# Side-chain changes in a minibinder for a PRD domain-containing protein

The target is a PRD domain-containing protein from Bacillaceae: MIAEEIRKVIENSSDSSTCEKIILEVKELLKQANIQMTDAQWLSLVSHLSGMVYRSTHKKLIDPIDKELFNEVSSDSIKLAEKVCNLFNDLHEDEKYLLSIHFESARLKN

The starting design is a 67-residue minibinder: NNMTPKELRAYLLNRLKNLRVWMRAVLTAFKIFKKYLPEDFVKIARIFKDDDVASIRKQMKEARALL

In silico complex, binder last:
Amino acid sequence: MIAEEIRKVIENSSDSSTCEKIILEVKELLKQANIQMTDAQWLSLVSHLSGMVYRSTHKKLIDPIDKELFNEVSSDSIKLAEKVCNLFNDLHEDEKYLLSIHFESARLKN
Amino acid sequence: NNMTPKELRAYLLNRLKNLRVWMRAVLTAFKIFKKYLPEDFVKIARIFKDDDVASIRKQMKEARALL
Repeated sequence: MIAEEIRKVIENSSDSSTCEKIILEVKELLKQANIQMTDAQWLSLVSHLSGMVYRSTHKKLIDPIDKELFNEVSSDSIKLAEKVCNLFNDLHEDEKYLLSIHFESARLKN
Repeated sequence: NNMTPKELRAYLLNRLKNLRVWMRAVLTAFKIFKKYLPEDFVKIARIFKDDDVASIRKQMKEARALL
């Protein structure tokens, strides 16, 4: 069941309470944006968020990205990803581009 | 049924277009996550990898069968 898999991601994160809080806030943001996700998409997003918790906690910055790879991603998906990134401290500014893929993919399915 | 044959064909063709876009986005996402998030890639990609691609292929096959 997807709920058990989500619980395992939270329990295995570097900061379970922060991870759970962020997941709940992102779930609300998705609802407000009227974005539907399959169970697989949601679990993938949750797994990505737990990785961001790890990078935030350890101040481990990603490498700068090639922004041209994201030219076709909608501004709405990037803005939503930016809102989510603002829930964290100590993330590279390019994290929003990587995260936006989840929102863009969900919108394409709808 | 709620659709004329013409409306059904247009719906199915648009569905196939959207499924192809989705397939490309999934495959592109795997490449991007592998490059920039190698430590997270296994967790993120295993969920998108075969299940999502297989599901998309199944949906495309079903839509083509109705054309």

The binder lays two helices against the target. Its first helix sets Ile32, Phe33 and Tyr36 on a largely hydrophobic patch formed by target His48, Ile65, Leu69, Phe70, Leu98, Ile101 and His102, and also reaches target Leu108 and Lys109. Its second helix runs past target Ala40 and Leu43 and makes salt bridges with target Arg55 and Lys60. All structures and outcomes here are computed predictions rather than measurements.

## 1. Tyr36

Tryptophan in place of Tyr36 ranks far worse than the start. The tyrosine rests on target Ile65 and Leu98 and hydrogen-bonds to the backbone of target Asp66, whereas the variant has no reliable pose. The larger ring, lacking the hydroxyl, probably cannot do both jobs.

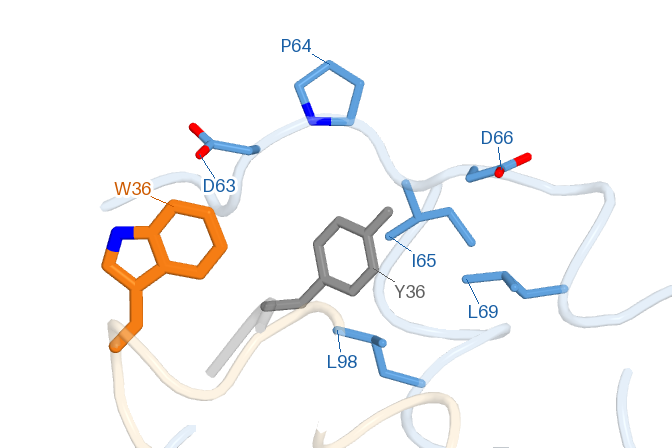
Tryptophan (orange) in place of Tyr36 (gray), laid onto the earlier pose, with target residues including Ile65, Asp66 and Leu98 in blue. These views use one predicted model apiece and draw its polar contacts as dashes; the text counts only contacts that most of the models share.

## 2. Ala10 and Trp22

Lysine in place of Ala10 and arginine in place of Trp22 give a better predicted binder, which becomes the running best. Position 10 has no stable contact before or after, and arginine lies against target Lys109 as tryptophan does. The contacts do not explain the gain, and neither mutation can take sole credit.

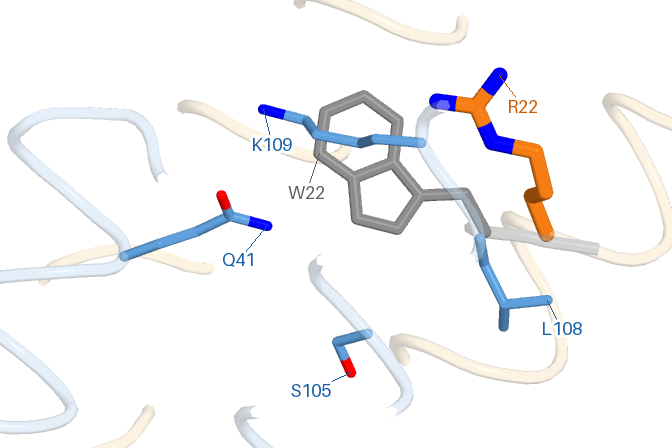
Arginine in place of Trp22, with target Ser105, Leu108 and Lys109.

## 3. Glu39 and Asp40

With tyrosine in place of Glu39 and tryptophan in place of Asp40, the design is predicted to bind far more weakly. These second-helix acids pair with target Lys60 and Arg55, respectively. The variant cannot be placed with confidence, perhaps because bulky neutral rings suit this basic patch poorly.

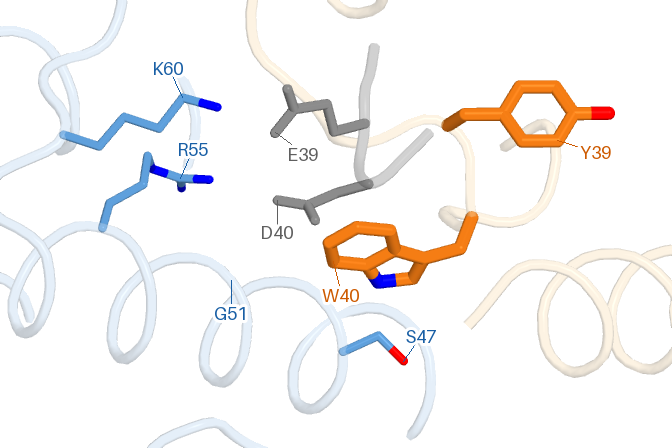
Tyrosine in place of Glu39 and tryptophan in place of Asp40, laid onto the earlier pose, with target Arg55 and Lys60.

## 4. Phe33 and Glu39

Valine in place of Phe33, with glutamine in place of Glu39, is far inferior by the score. Phe33 contacts target Ile101 and His102, and Glu39 pairs with target Lys60. No dependable pose remains, which could reflect the missing ring, the missing charge or both.

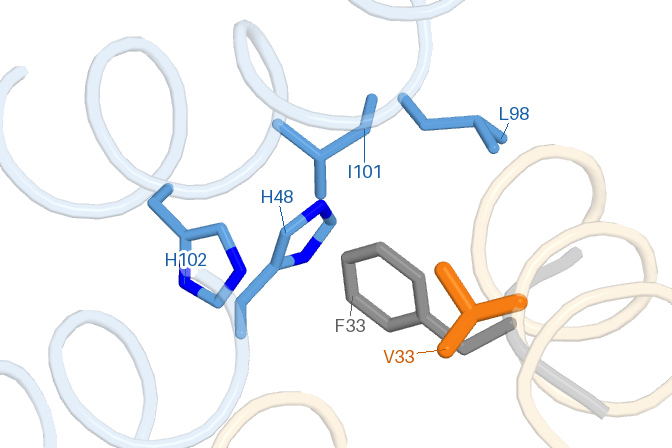
Valine in place of Phe33, with target His48, Ile101 and His102.

## 5. Leu37

Alanine in place of Leu37 is expected to make a much weaker binder. From the loop between the helices, leucine reaches target His48 and Leu98. A methyl group is probably too short to do so, and the binder's placement becomes uncertain.

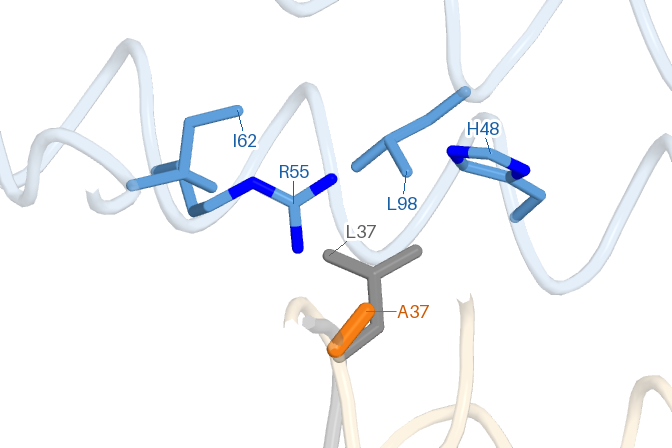
Alanine in place of Leu37, with target His48 and Leu98.

## 6. Ala29

Glycine in place of Ala29 ranks better and is carried forward. Either residue only grazes target Ile101, so the differences lie elsewhere. Binder Phe41 gains target Ser47 and His48, and binder Ile44 trades a hydrogen bond to target Ser44 for contact with target Ser47. Binder Leu37 leaves target His48, and binder Asp40 loses its salt bridge. Removing the methyl may let the helices settle differently.

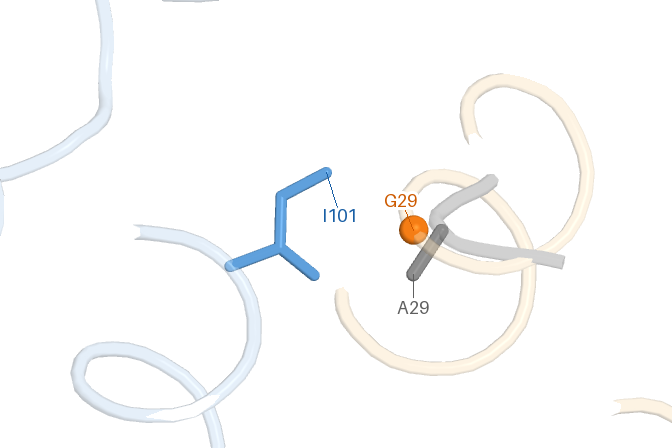
Glycine in place of Ala29, with target Ile101.

## 7. Arg22

Tyrosine in place of Arg22 gives a far poorer predicted binder. Arginine lies along target Leu108 and Lys109 despite the lysine's like charge, while the tyrosine variant finds no convincing pose. Since the starting design accommodates tryptophan here, an aromatic ring alone does not explain the loss.

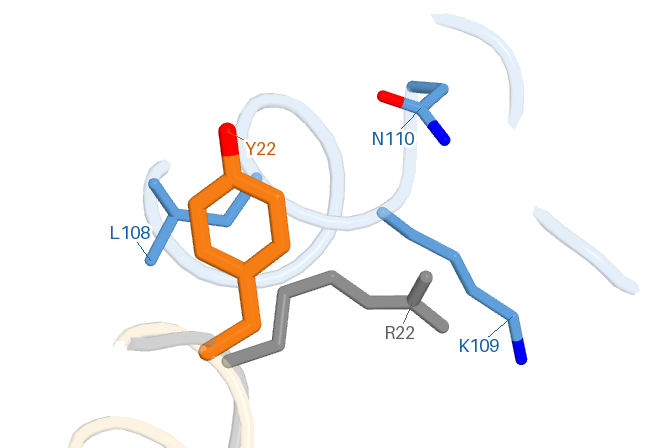
Tyrosine in place of Arg22, laid onto the earlier pose, with target Leu108, Lys109 and Asn110.

## 8. Ile32 and Phe48

Tryptophan in place of both Ile32 and Phe48 ranks far worse. Ile32 fits against target Leu69, Phe70 and Ile101, and Phe48 against target Ala40, Leu43 and Ser44. The variant's pose is unresolved, suggesting that at least one site lacks room for an indole.

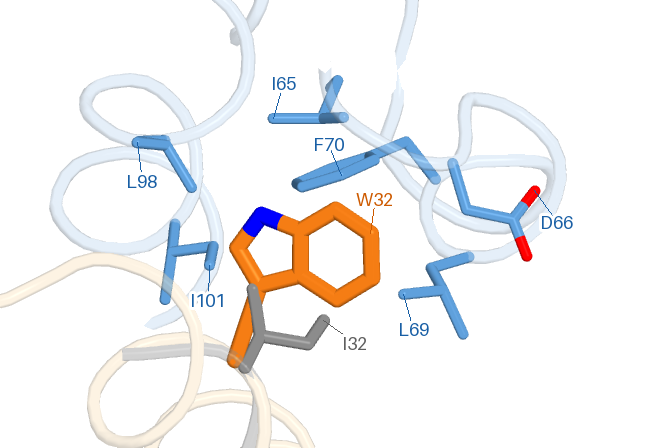
Tryptophan in place of Ile32, laid onto the earlier pose, with target Leu69, Phe70 and Ile101.

## 9. Leu37

With serine in place of Leu37, binding is predicted to be much weaker. Leucine touches target Leu98 in the running best, and serine, like alanine, leaves no trustworthy pose. Together the two results suggest that this loop position needs a sizeable hydrophobic side chain.

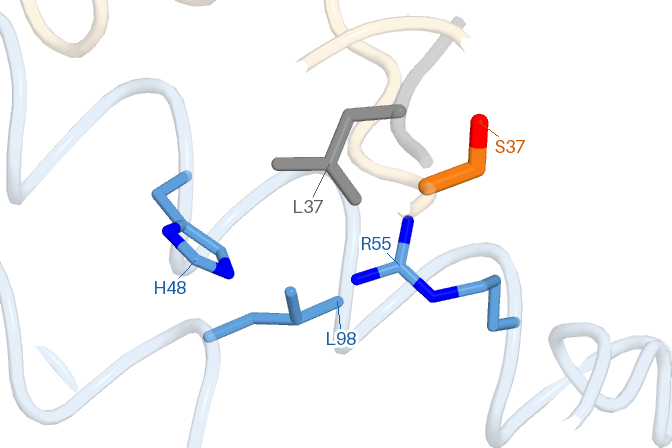
Serine in place of Leu37, with target His48, Arg55 and Leu98.

## 10. Phe41 and Ile44

The design with glutamate in place of Phe41 and leucine in place of Ile44 is predicted to bind far more tightly and becomes the running best. Where Phe41 lies on target Ser47 and His48, glutamate meets target Gly51 and forms a salt bridge with target Arg55. Leu44 gives up the isoleucine's contact with target Ser47.

Farther away, binder Asn18 gains target Lys109, and binder Arg22 hydrogen-bonds to the backbone of target Ser105 and Leu108, although binder Leu37 and Phe48 lose some packing. The new charge pair is a plausible contributor, but the two mutations are not tested separately.

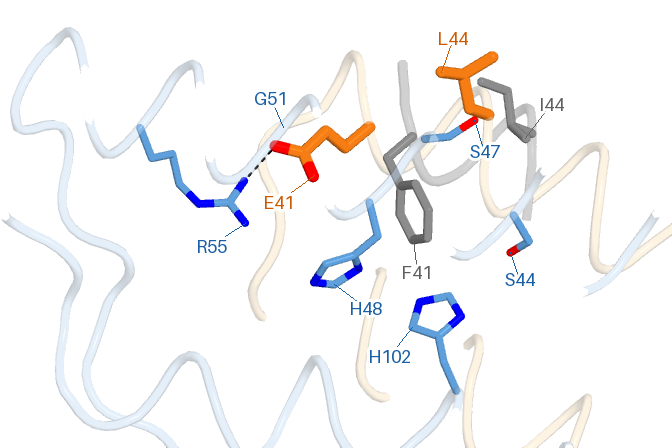
Glutamate in place of Phe41 and leucine in place of Ile44, with target Ser47, Gly51 and Arg55.

## 11. Arg15 and Arg57

Lysine in place of both Arg15 and Arg57 is inferior by the score. Arg15 just brushes target Asn110, and neither Arg57 nor either lysine holds a contact. Binder Asn18 and Arg22 lose their newly gained contacts, so the effect may be indirect.

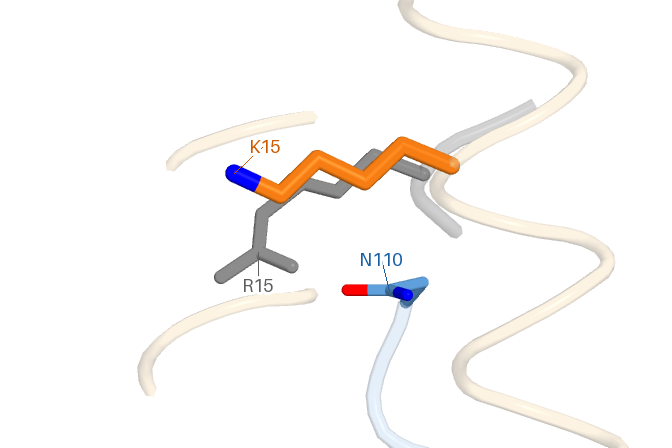
Lysine in place of Arg15, with target Asn110.

## 12. Phe48 and Ala54

Threonine in place of Phe48 and lysine in place of Ala54 make a much poorer predicted binder. The ring covers target Leu43, Ser44 and Ser47, whereas threonine touches target Gln41 and hydrogen-bonds to the backbone of target Ala40. Other second-helix residues gain contacts, but the first helix loses some. Position 54 stays off the target, making the lost ring the likelier cause.

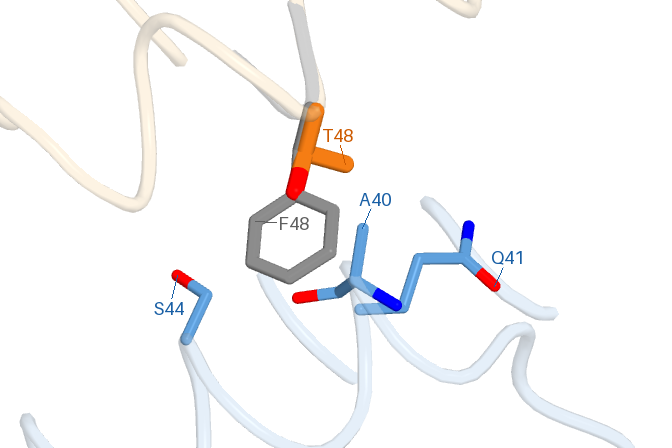
Threonine in place of Phe48, with the old binder laid onto the new pose beside target Ala40, Gln41 and Ser44.

## 13. Gly29 and Ile32

Valine in place of Gly29, with tyrosine in place of Ile32, ranks far worse. Both mutations add bulk near target Ile101, and tyrosine brings a hydroxyl to the position facing target Leu69 and Phe70. Crowding by either could explain why no credible pose emerges.

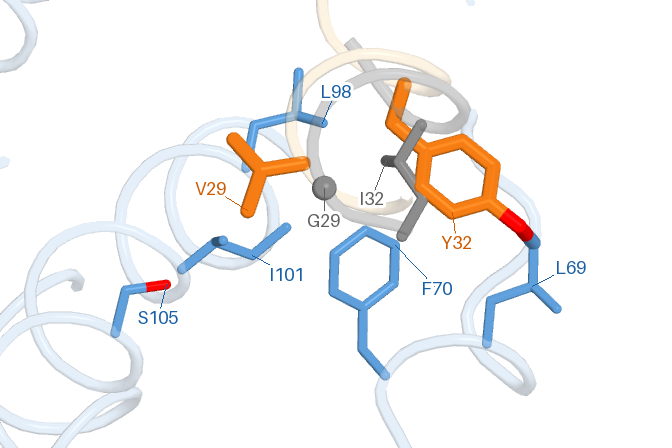
Valine in place of Gly29 and tyrosine in place of Ile32, with target Leu69, Phe70 and Ile101.

## 14. Val21

Methionine in place of Val21 is expected to give a far weaker binder. Valine only skims target Leu108, and methionine keeps no lasting contact. Binder Asn18 loses target Lys109, and binder Arg22 loses its bonds to target Ser105 and Leu108, so the longer side chain may disturb its neighbours.

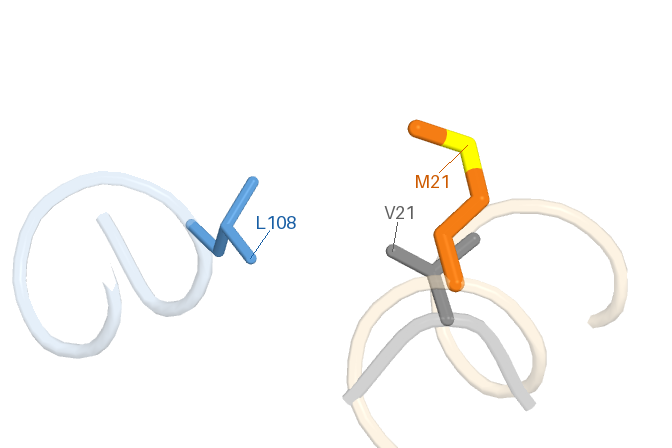
Methionine in place of Val21, with target Leu108.

## 15. Tyr36 and Phe48

With methionine in place of Tyr36 and valine in place of Phe48, the design ranks worse. Methionine keeps target Ile65 and Leu98 and adds target Asp63, but lacks the hydrogen bond to target Asp66. Valine meets target Ala40 and Gln41, while binder Leu44 takes over target Leu43 and Ser44. Binder Asn18 and Arg22 lose contacts too, and the new packing apparently falls short of compensating.

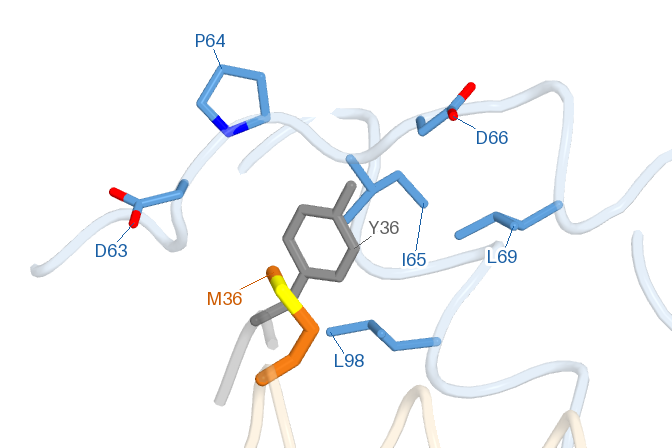
Methionine in place of Tyr36, with target Asp63, Ile65, Asp66 and Leu98.

## 16. Phe33

Isoleucine in place of Phe33 is far inferior by the score. The ring spans target His48, Leu98, Ile101 and His102, of which isoleucine reaches only Ile101. Contacts from binder Asn18 and Arg22 also recede. Hydrophobicity alone seems insufficient here without the reach of a flat ring.

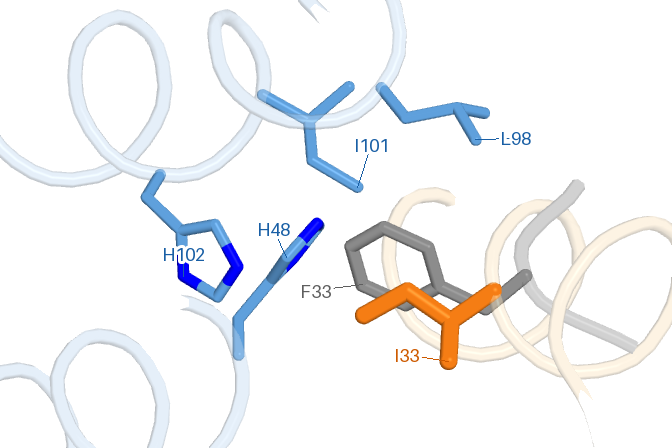
Isoleucine in place of Phe33, with target His48, Leu98, Ile101 and His102.

## 17. Asn18

Arginine in place of Asn18 yields a poorer predicted binder. It keeps the hydrogen bond to the backbone of target Asn110 but leans on that residue instead of target Lys109. Binder Arg22 loses its bonds to target Ser105 and Leu108, perhaps displaced by another long, positive side chain one helical turn away.

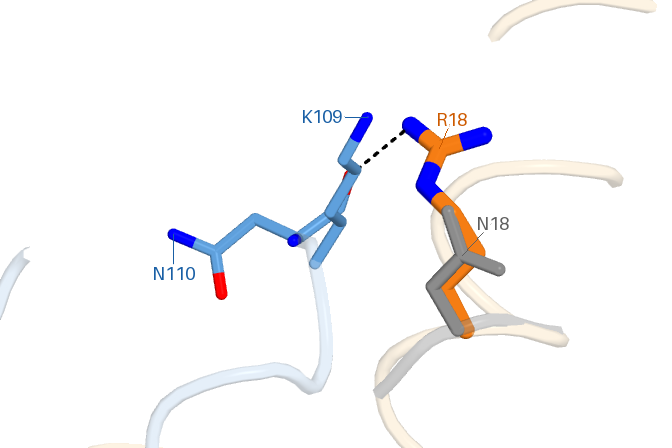
Arginine in place of Asn18, with target Lys109 and Asn110.

## What this target wants from a binder

The best design comes from trial 10 and ranks far better than the start. It carries Lys10, Arg22, Gly29, Glu41 and Leu44 as its mutations.

Its sequence is: NNMTPKELRKYLLNRLKNLRVRMRAVLTGFKIFKKYLPEDEVKLARIFKDDDVASIRKQMKEARALL

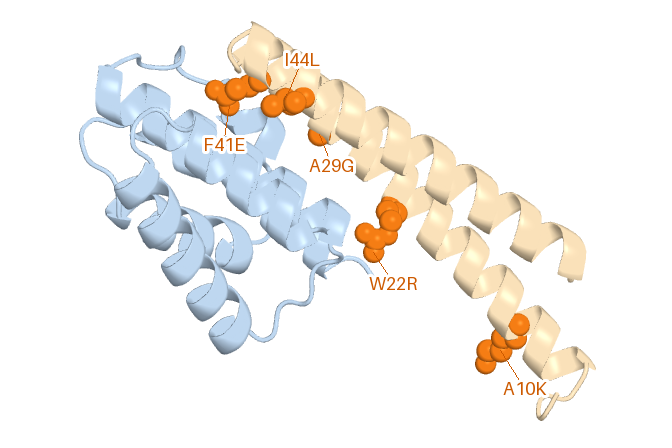
The final complex, with the target pale blue, the binder pale orange and side chains that differ from the start as orange spheres.

The predictions favor a closely fitted hydrophobic centre on the binder: aliphatic Ile32 against target Leu69, Phe70 and Ile101, aromatic Phe33 against target His48 and His102, and Tyr36 combining packing with a hydrogen bond to target Asp66. They also favor leucine at binder position 37, phenylalanine at 48 and glycine at 29, although positions 32 and 48 are tested only in paired mutations.

Around that centre, the preferred design uses polar contacts. Binder Glu41 pairs with target Arg55, while binder Asn18 and Arg22 hydrogen-bond to the backbone near the target's C-terminus, an arrangement that even distant mutations disturb.

The predictions argue against shrinking binder Leu37, removing the ring of Phe33, or using tryptophan at 36, tyrosine at 22, methionine at 21 or arginine at 18. Less certainly, they disfavor added bulk at binder positions 29 and 32.